Biochemist: The target is a bacterial HPt (histidine-containing phosphotransfer) domain-containing protein.

Target sequence: MTLDDLIAFGANVDEGLSRCMNNETFYLRLVESLKGEKGFESLQTAIAAGDLDAAFEAAHALKGVLGNLSITPLYEPVSEITELLRVKQDANYPALVDAIMLKWNEFLAL

Starting minibinder: MTIEELEARIAQLEETIEILKQLLEYLKRQPGDEDLIREAEEALEKTKRKLDEAIEELREARRAQ

Here is the predicted structure of the unmutated complex.
Amino acid sequence: MTLDDLIAFGANVDEGLSRCMNNETFYLRLVESLKGEKGFESLQTAIAAGDLDAAFEAAHALKGVLGNLSITPLYEPVSEITELLRVKQDANYPALVDAIMLKWNEFLAL
Amino acid sequence: MTIEELEARIAQLEETIEILKQLLEYLKRQPGDEDLIREAEEALEKTKRKLDEAIEELREARRAQ
Repeated sequence: MTLDDLIAFGANVDEGLSRCMNNETFYLRLVESLKGEKGFESLQTAIAAGDLDAAFEAAHALKGVLGNLSITPLYEPVSEITELLRVKQDANYPALVDAIMLKWNEFLAL
Repeated sequence: MTIEELEARIAQLEETIEILKQLLEYLKRQPGDEDLIREAEEALEKTKRKLDEAIEELREARRAQ
């Protein structure tokens, strides 16, 4: 993927680069390594099974790495579902996860 | 650099160090790109050195005030 791909996707590239000493190649390799992340599949599986505890653990771990890499379009909805899951608030979790998986599939295609 | 600018730089460097530590731990939990892990370790050490330098500059600036 390129830096322009991440900008078009909506990542906060200025923030991400500043955290990587403005080393563009290093930042892009870190973000590329995110494509191996299995937590999105884990979150989807947990929600389909109605296992809200497993869903929280998956979402919380994803929130951490997405925040550290400044992947805003994934960070925001994952952060939202994490807080809903933290307190087990009544919500349409399948719809929230479907929206997350759509953005995840867009990211995977970069 | 002013004292305020040095204080802001120090805060930014401390945040960057914490983020790099978390990213390094994340990379180590993945089946791994050892070169990327090494590069992250080097970035962390470089950032720590920059923090030490900024702290010393702040001490000198406060002494000159």

Structural biologist: All structures and outcomes here come from computation, not from experiment.

Biochemist: What do you predict for complex formation with I19K, L23I and L36W in the binder?

Structural biologist: It is predicted to be strongly disfavoured, so the starting design remains the running best. Originally, Ile19 rests against the target's Arg19 and Asn68, Leu23 against its Asn68 and Leu69, and Leu36 against its Phe26, Arg29 and Leu30. The mutant has no reliable docked arrangement, so its contacts cannot be read. A positive charge near the target's Arg19, altered branching or a bulky ring could each be responsible.

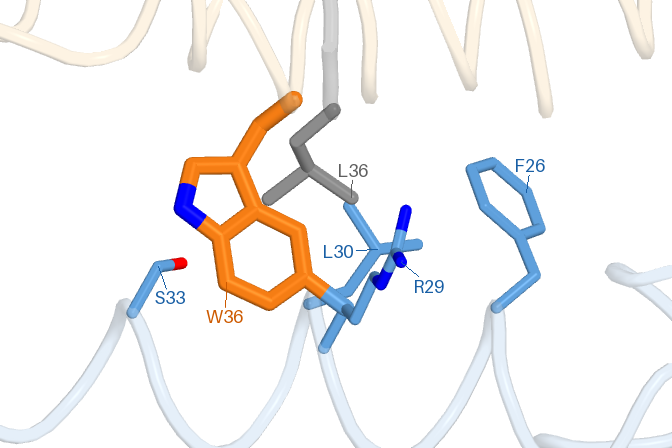
L36W beside the target's Phe26, Arg29, Leu30 and Ser33, with the old side chain gray, the new one orange and target residues blue. Dashes in these pictures mark polar contacts in a single prediction; some don't hold up in repeat predictions, and the text doesn't count them.

Biochemist: Is L23V with D33P an upgrade?

Structural biologist: No, a predicted downgrade. In the first helix, the shorter Val23 meets the target's Leu30 instead of Asn68 and Leu69. In the loop, Pro33 cannot keep aspartate's salt bridge to the target's Arg29, although the binder's Asp35 forms one instead. Either mutation could explain the loss.

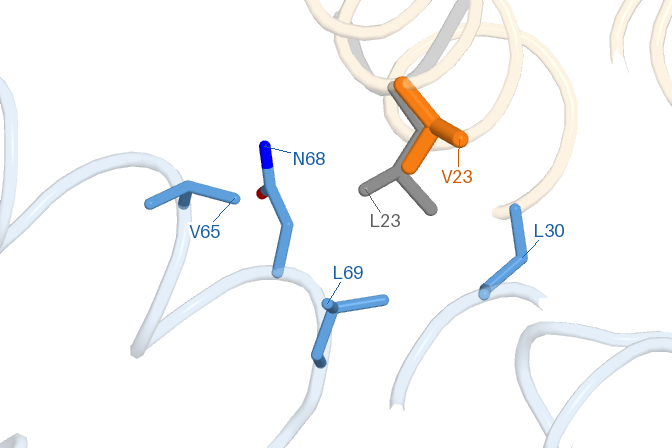
L23V with the target's Leu30, Val65, Asn68 and Leu69.

Biochemist: Could you check whether A43V gives the target a stronger partner than the running best?

Structural biologist: Yes, a stronger partner in the prediction, and it becomes the running best. Both alanine and valine at this second-helix position touch the target's Phe26, but valine's extra methyl groups probably cover the ring better. The binder's Gln12 also gains a hydrogen bond to the target's Ser18.

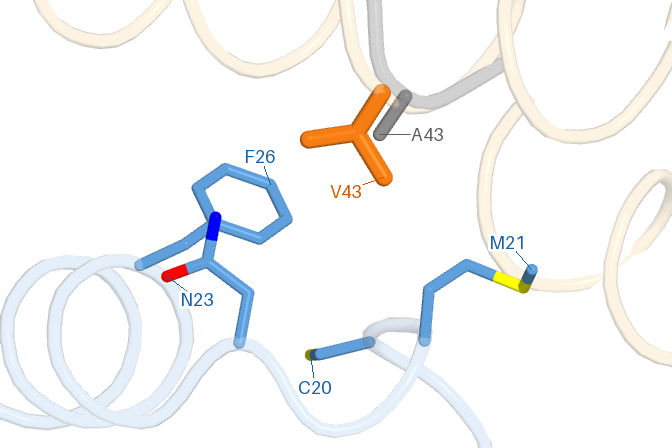
A43V with the target's Cys20, Met21, Asn23 and Phe26.

Biochemist: Is binding better after P31V, or not?

Structural biologist: Not better; predicted binding is essentially unchanged, so Pro31 stays. The loop proline has no lasting contact with the target. Valine reaches its Ser33, but a small polar residue probably offers little hydrophobic surface to bury.

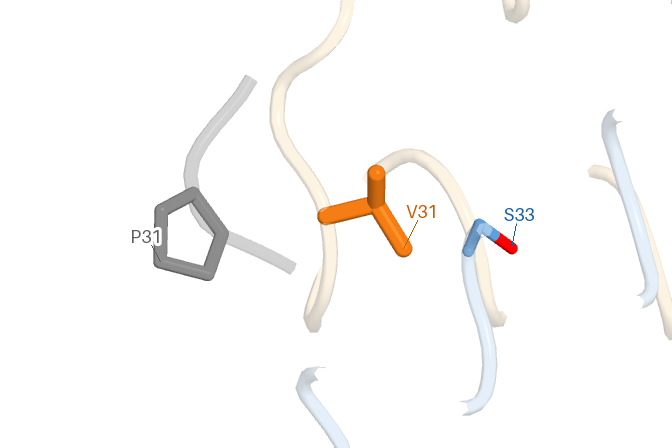
P31V with the target's Ser33.

Biochemist: How would you describe the impact of Y26R, D35Q and V43A on binding?

Structural biologist: Strongly negative, by prediction, and all are dropped. Arg26 turns tyrosine's hydrogen bond with the target's Glu37 into a salt bridge and still touches its Val65. Gln35 leans on the target's Arg29, which aspartate only grazed. However, returning to Ala43 undoes the earlier improvement, and the binder's Gln12 loses its hydrogen bond. Removing the aromatic ring at 26 may add to the cost.

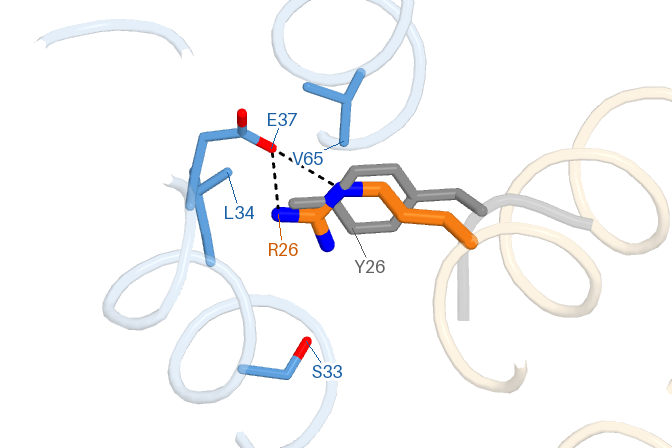
Y26R with the target's Ser33, Leu34, Glu37 and Val65.

Biochemist: How do Q22R and L36I alter the way the binder recognises the target?

Structural biologist: Predicted recognition worsens. Gln22 hydrogen-bonds to the target's Asn68, whereas arginine hardly reaches it, and the bond from the binder's Gln12 also disappears. Ile36 keeps leucine's target partners, Phe26, Arg29 and Leu30. Losing the amide pairing is a plausible cause, but isoleucine might also fit less well.

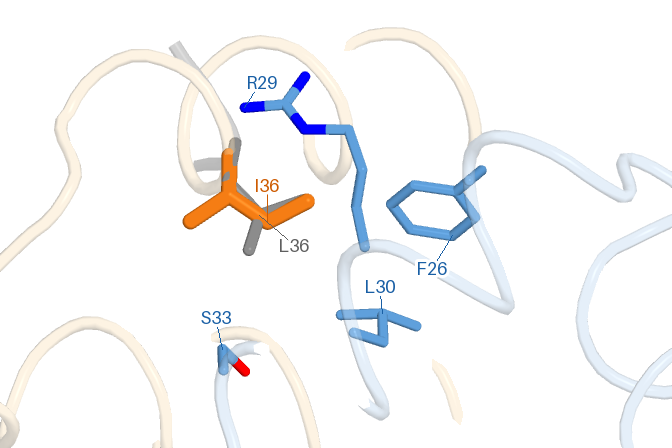
L36I with the target's Phe26, Arg29, Leu30 and Ser33.

Biochemist: What is your prediction for complex formation with E14K?

Structural biologist: It is predicted to be about the same. Neither residue at this first-helix position keeps contact with the target, which probably explains why reversing the charge matters so little.

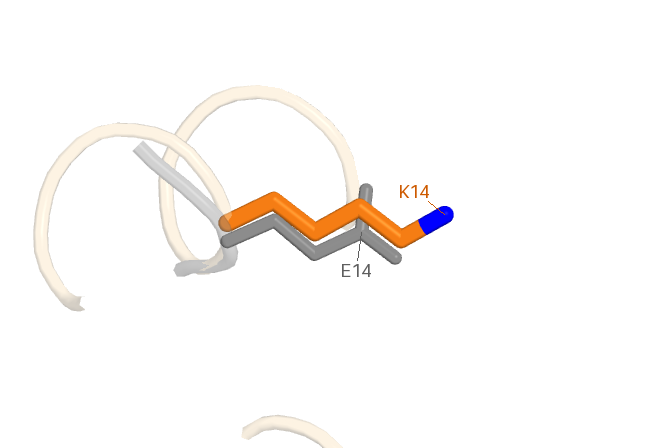
E14K, with no target residue close enough to draw.

Biochemist: Are L20F, Q30R and E39D together an upgrade?

Structural biologist: No, a large predicted downgrade. Phe20 settles against the target's Cys20 and Phe26, where leucine only brushed Arg19 and Phe26. The loop's Arg30 gains a hydrogen bond to the backbone of the target's Ser33, and Asp39 keeps glutamate's contacts with its Phe26 and Arg29. But the binder's Thr16, Leu27 and Thr47 lose the target's Arg19, Leu30 and Met21, respectively. Perhaps the new ring props the surfaces apart, though its effect is not isolated.

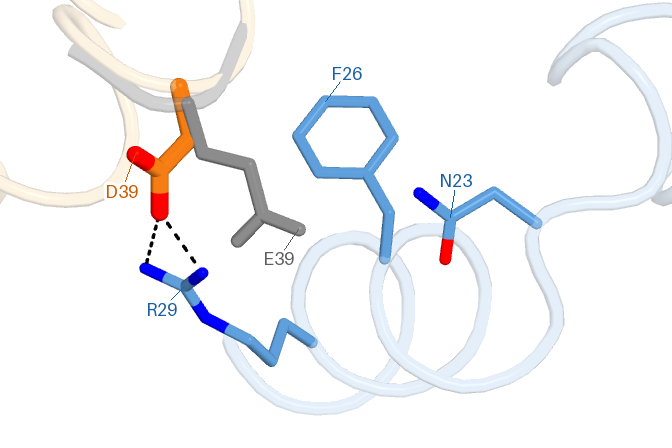
E39D with the target's Asn23, Phe26 and Arg29.

Biochemist: Does D35S give the target a stronger partner than the running best?

Structural biologist: No, an equivalent one in the prediction, and it is not kept. Serine, early in the second helix, hydrogen-bonds to the target's Arg29, which aspartate scarcely touched. Meanwhile the binder's Gln12 lets go of the target's Ser18. These changes may cancel, or both may be minor.

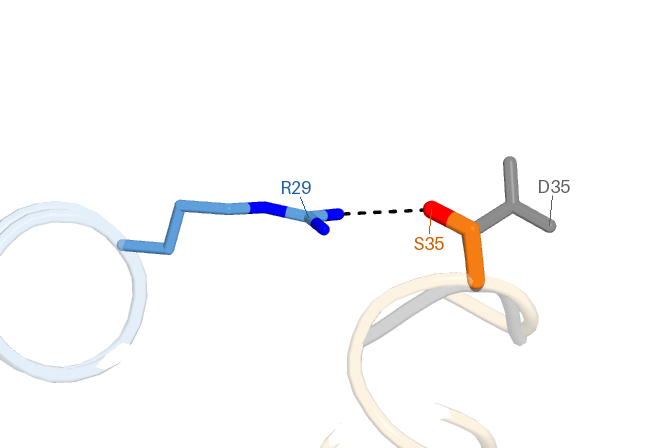
D35S with the target's Arg29.

Biochemist: Is binding better after E5Q?

Structural biologist: Not better; it is predicted to stay about level. Near the start of the first helix, neither side chain engages the target, so the charge seems dispensable.

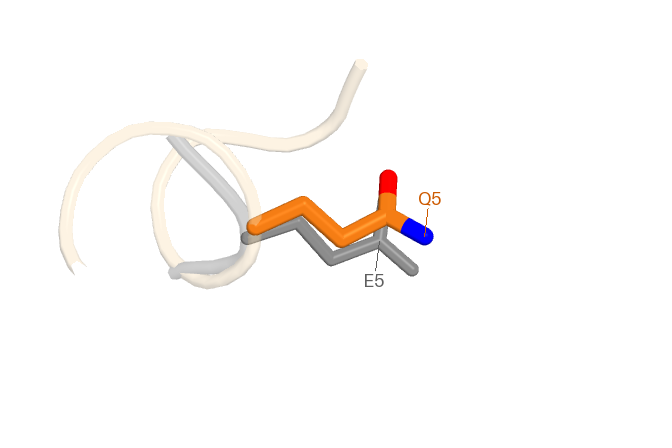
E5Q, with no target residue near enough to show.

Biochemist: What impact does L23Y have on binding?

Structural biologist: A strongly negative one, according to the prediction. Leucine lies against the target's Asn68 and Leu69. Tyrosine touches its Leu30, Val65 and Leu69, and hydrogen-bonds to Ser33 and the Leu30 backbone. Yet the Asn68 contact goes, and the binder's Leu27 loses the target's Leu30. I infer that the ring suits this space poorly, despite the extra contacts.

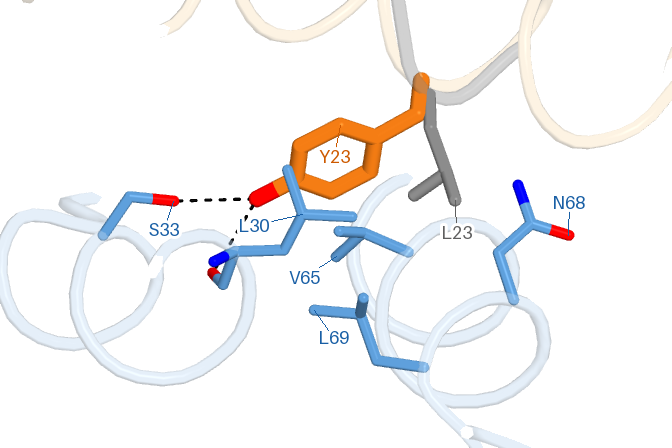
L23Y with the target's Leu30, Ser33, Val65, Asn68 and Leu69.

Biochemist: How does E39Q alter recognition of the target?

Structural biologist: Predicted recognition is practically unchanged, so Glu39 stays. Glutamine still lies on the target's Phe26, and a hydrogen bond replaces the salt bridge to its Arg29. A negative charge appears unnecessary here.

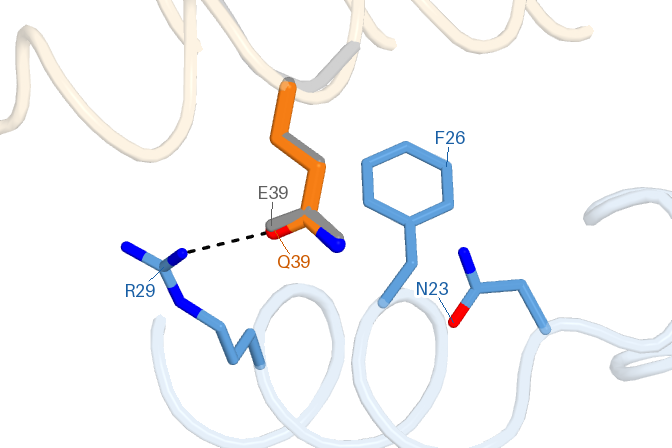
E39Q with the target's Asn23, Phe26 and Arg29.

Biochemist: Can you predict how L36M with E39D affects complex formation?

Structural biologist: Complex formation is predicted to be disfavoured. Met36 still touches the target's Phe26, Arg29 and Leu30, while Asp39 retains the Phe26 contact and Arg29 salt bridge. The contacts do not explain the decline. Methionine's flexibility or aspartate's shorter reach might matter.

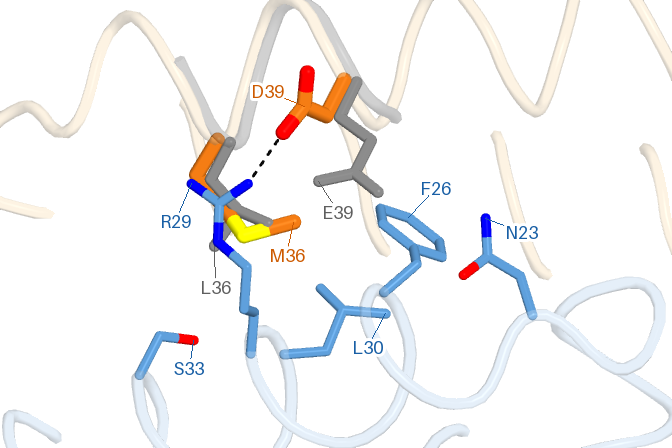
L36M and E39D with the target's Asn23, Phe26, Arg29, Leu30 and Ser33.

Biochemist: Is the combination of Q12H, I19N and L27V an upgrade?

Structural biologist: No, more of a predicted sidegrade, and it is set aside. His12 preserves the hydrogen bond to the target's Ser18 and also rests against it. Asn19 keeps isoleucine's target partners, Arg19 and Asn68, so a polar residue seems tolerable there. The shorter Val27 nearly loses the target's Leu30, perhaps offset by the binder's Thr16 and Leu20 settling onto the target's Met21 and Phe26.

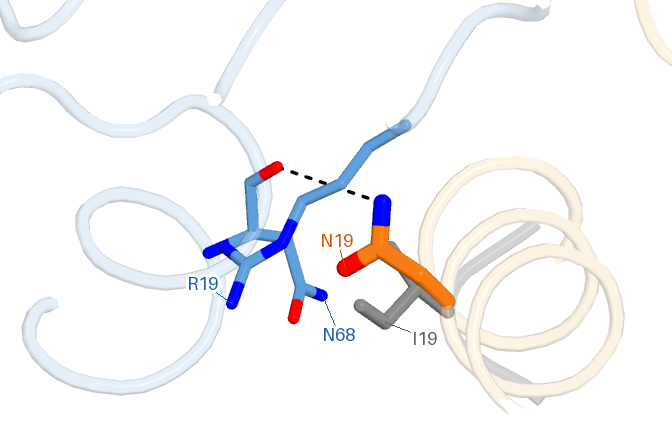
I19N with the target's Arg19 and Asn68.

Biochemist: Could you check whether L36I with A40W makes a stronger partner than the running best?

Structural biologist: No, a weaker one is predicted. Alanine at 40 touches the target's Phe26; tryptophan extends to its Met21 and Asn23 too, while Ile36 loses its Leu30. The binder shifts, gaining contacts through Leu23 and Tyr26, but its first helix loses contacts with the target's Ser18, Arg19 and Asn68. The bulky ring may force that movement, although L36I could contribute.

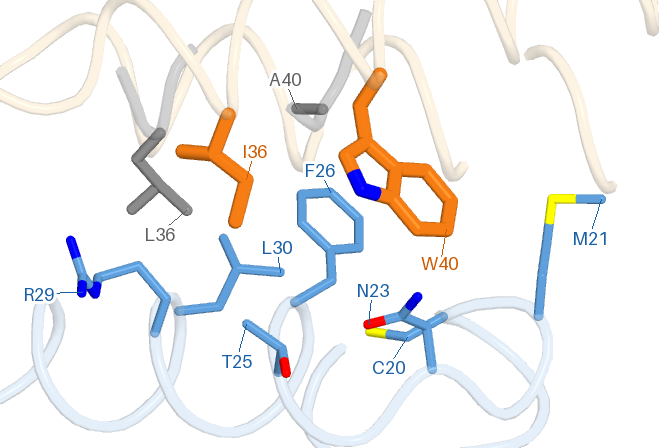
L36I and A40W with the target's Met21, Asn23, Phe26, Arg29 and Leu30.

Biochemist: Is binding better after Q22Y and V43I, or not?

Structural biologist: It is predicted to be worse. Tyr22 gives up glutamine's hydrogen bond to the target's Asn68, instead lying against Gly64, Val65 and Asn68 and bonding to the Val65 backbone. Ile43 adds the target's Met21 and Asn23 to valine's Phe26 contact. As with Q22R, the missing Asn68 bond is a suspect, but isoleucine could also be too large.

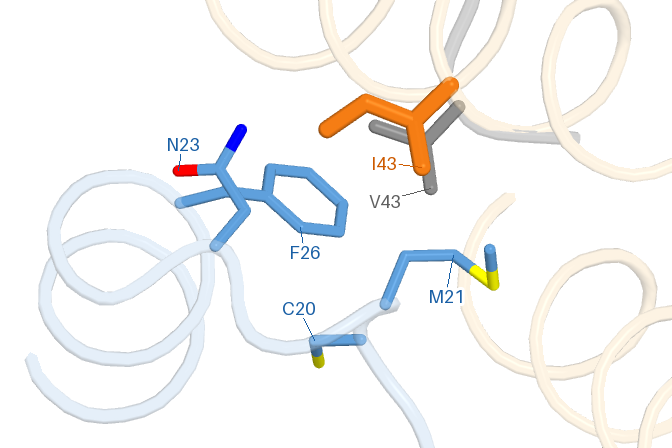
V43I with the target's Cys20, Met21, Asn23 and Phe26.

Biochemist: How would you describe the impact of L23W?

Structural biologist: Very negative for predicted binding. Tryptophan keeps leucine's target partners, Asn68 and Leu69, and adds Leu30 and Val65. Contacts along the first helix rearrange too, with the binder's Gln12 losing its hydrogen bond. Together with tyrosine, this suggests that the site accommodates large rings badly, however much they touch.

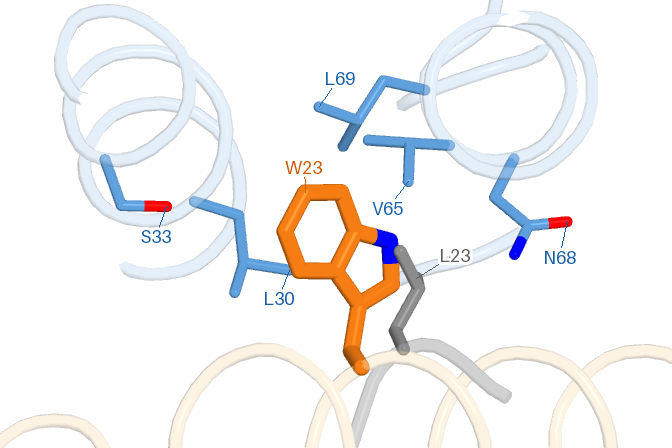
L23W with the target's Leu30, Ser33, Val65, Asn68 and Leu69.

Biochemist: How do Q12R, Y26W and E39M alter recognition?

Structural biologist: Predicted recognition improves, and this mutant becomes the running best. Trp26 keeps tyrosine's hydrogen bond to the target's Glu37 and contact with Val65, while spreading onto Ser33, Leu34 and Leu69. Met39 stays on the target's Phe26 without the Arg29 salt bridge, and Arg12 loses glutamine's bond to the target's Ser18. The binder's Gln30 and Val43 also pick up the target's Ser33 and Met21. Broader hydrophobic coverage is a plausible explanation, though no single mutation can take the credit.

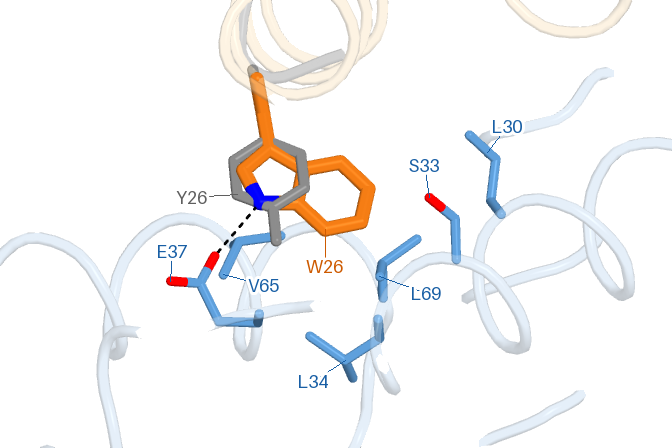
Y26W with the target's Leu30, Ser33, Leu34, Glu37, Val65 and Leu69.

Biochemist: What do you predict for complex formation with T16I and T47A?

Structural biologist: It is predicted to be favoured, and both are kept. Ile16 retains threonine's contact with the target's Arg19 and adds Met21, which Ala47 still touches from the other helix. Removing hydroxyls around that methionine probably suits its nonpolar side chain. The binder's Arg12 now forms a salt bridge with the target's Glu15 and a hydrogen bond with Ser18, although it sits near the like-charged Arg19. The gain comes despite the binder's Trp26, Gln30 and Leu36 losing the target's Leu69, Ser33 and Leu30, respectively.

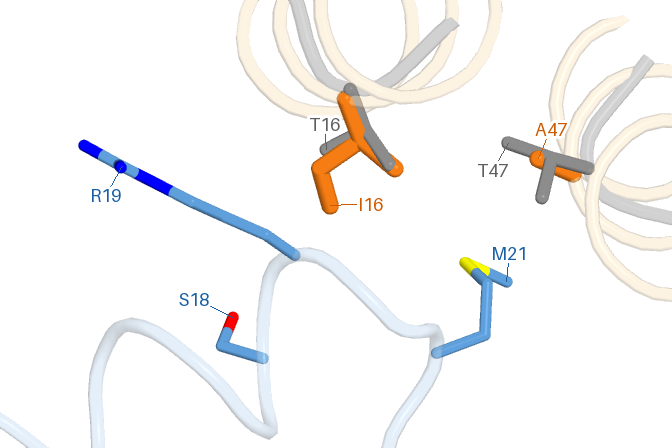
T16I and T47A with the target's Ser18, Arg19 and Met21.

Biochemist: Which design is best overall?

Structural biologist: That last mutant, carrying Q12R, T16I, Y26W, E39M, V43 from A43V, and T47A. Its predicted binding is far better than the starting design's, and its interface is modelled with confidence.

Final sequence: MTIEELEARIARLEEIIEILKQLLEWLKRQPGDEDLIRMAEEVLEKAKRKLDEAIEELREARRAQ

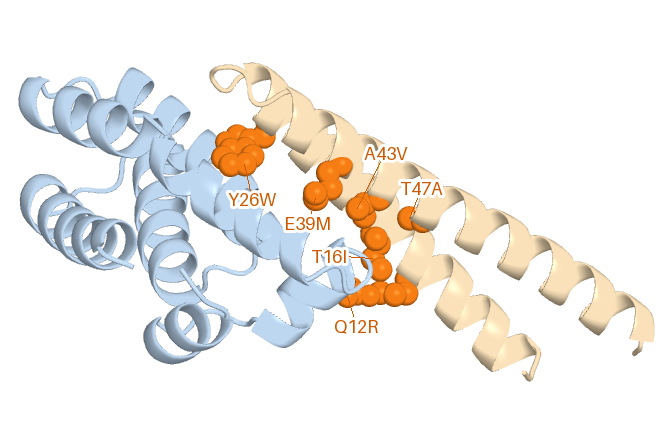
The whole final complex, with the target pale blue, the binder pale orange and side chains that differ from the start as orange spheres.

Biochemist: What does this target want from a binder?

Structural biologist: The predictions favour nonpolar side chains of the right size around the target's Phe26 and Met21. The binder's Leu36, Met39, Ala40 and Val43 cover Phe26, while its Leu13, Ile16, Val43, Ala47 and Lys50 surround Met21. Valine over alanine at 43 is the only gain traced to a single mutation.

Along the first helix, they favour leucine at 23 against the target's Asn68 and Leu69, glutamine at 22 bonding to Asn68, and an aromatic hydrogen-bond donor at 26 beside the target's Val65 and Glu37. The binder's Ile19 and Leu27 add packing but seem more tolerant. Its Arg12 and Asp33 pair with the target's Glu15 and Arg29, whereas charge at binder positions 5, 14, 35 and 39 appears to matter little.

They argue most clearly against large rings at binder position 23. Rings at 20 or 40, aspartate at 39, and replacements for Gln22 or Leu36 also warrant caution, though these appear only in combinations. Extra contacts alone are a poor guide, since several mutants gain them and still lose predicted binding.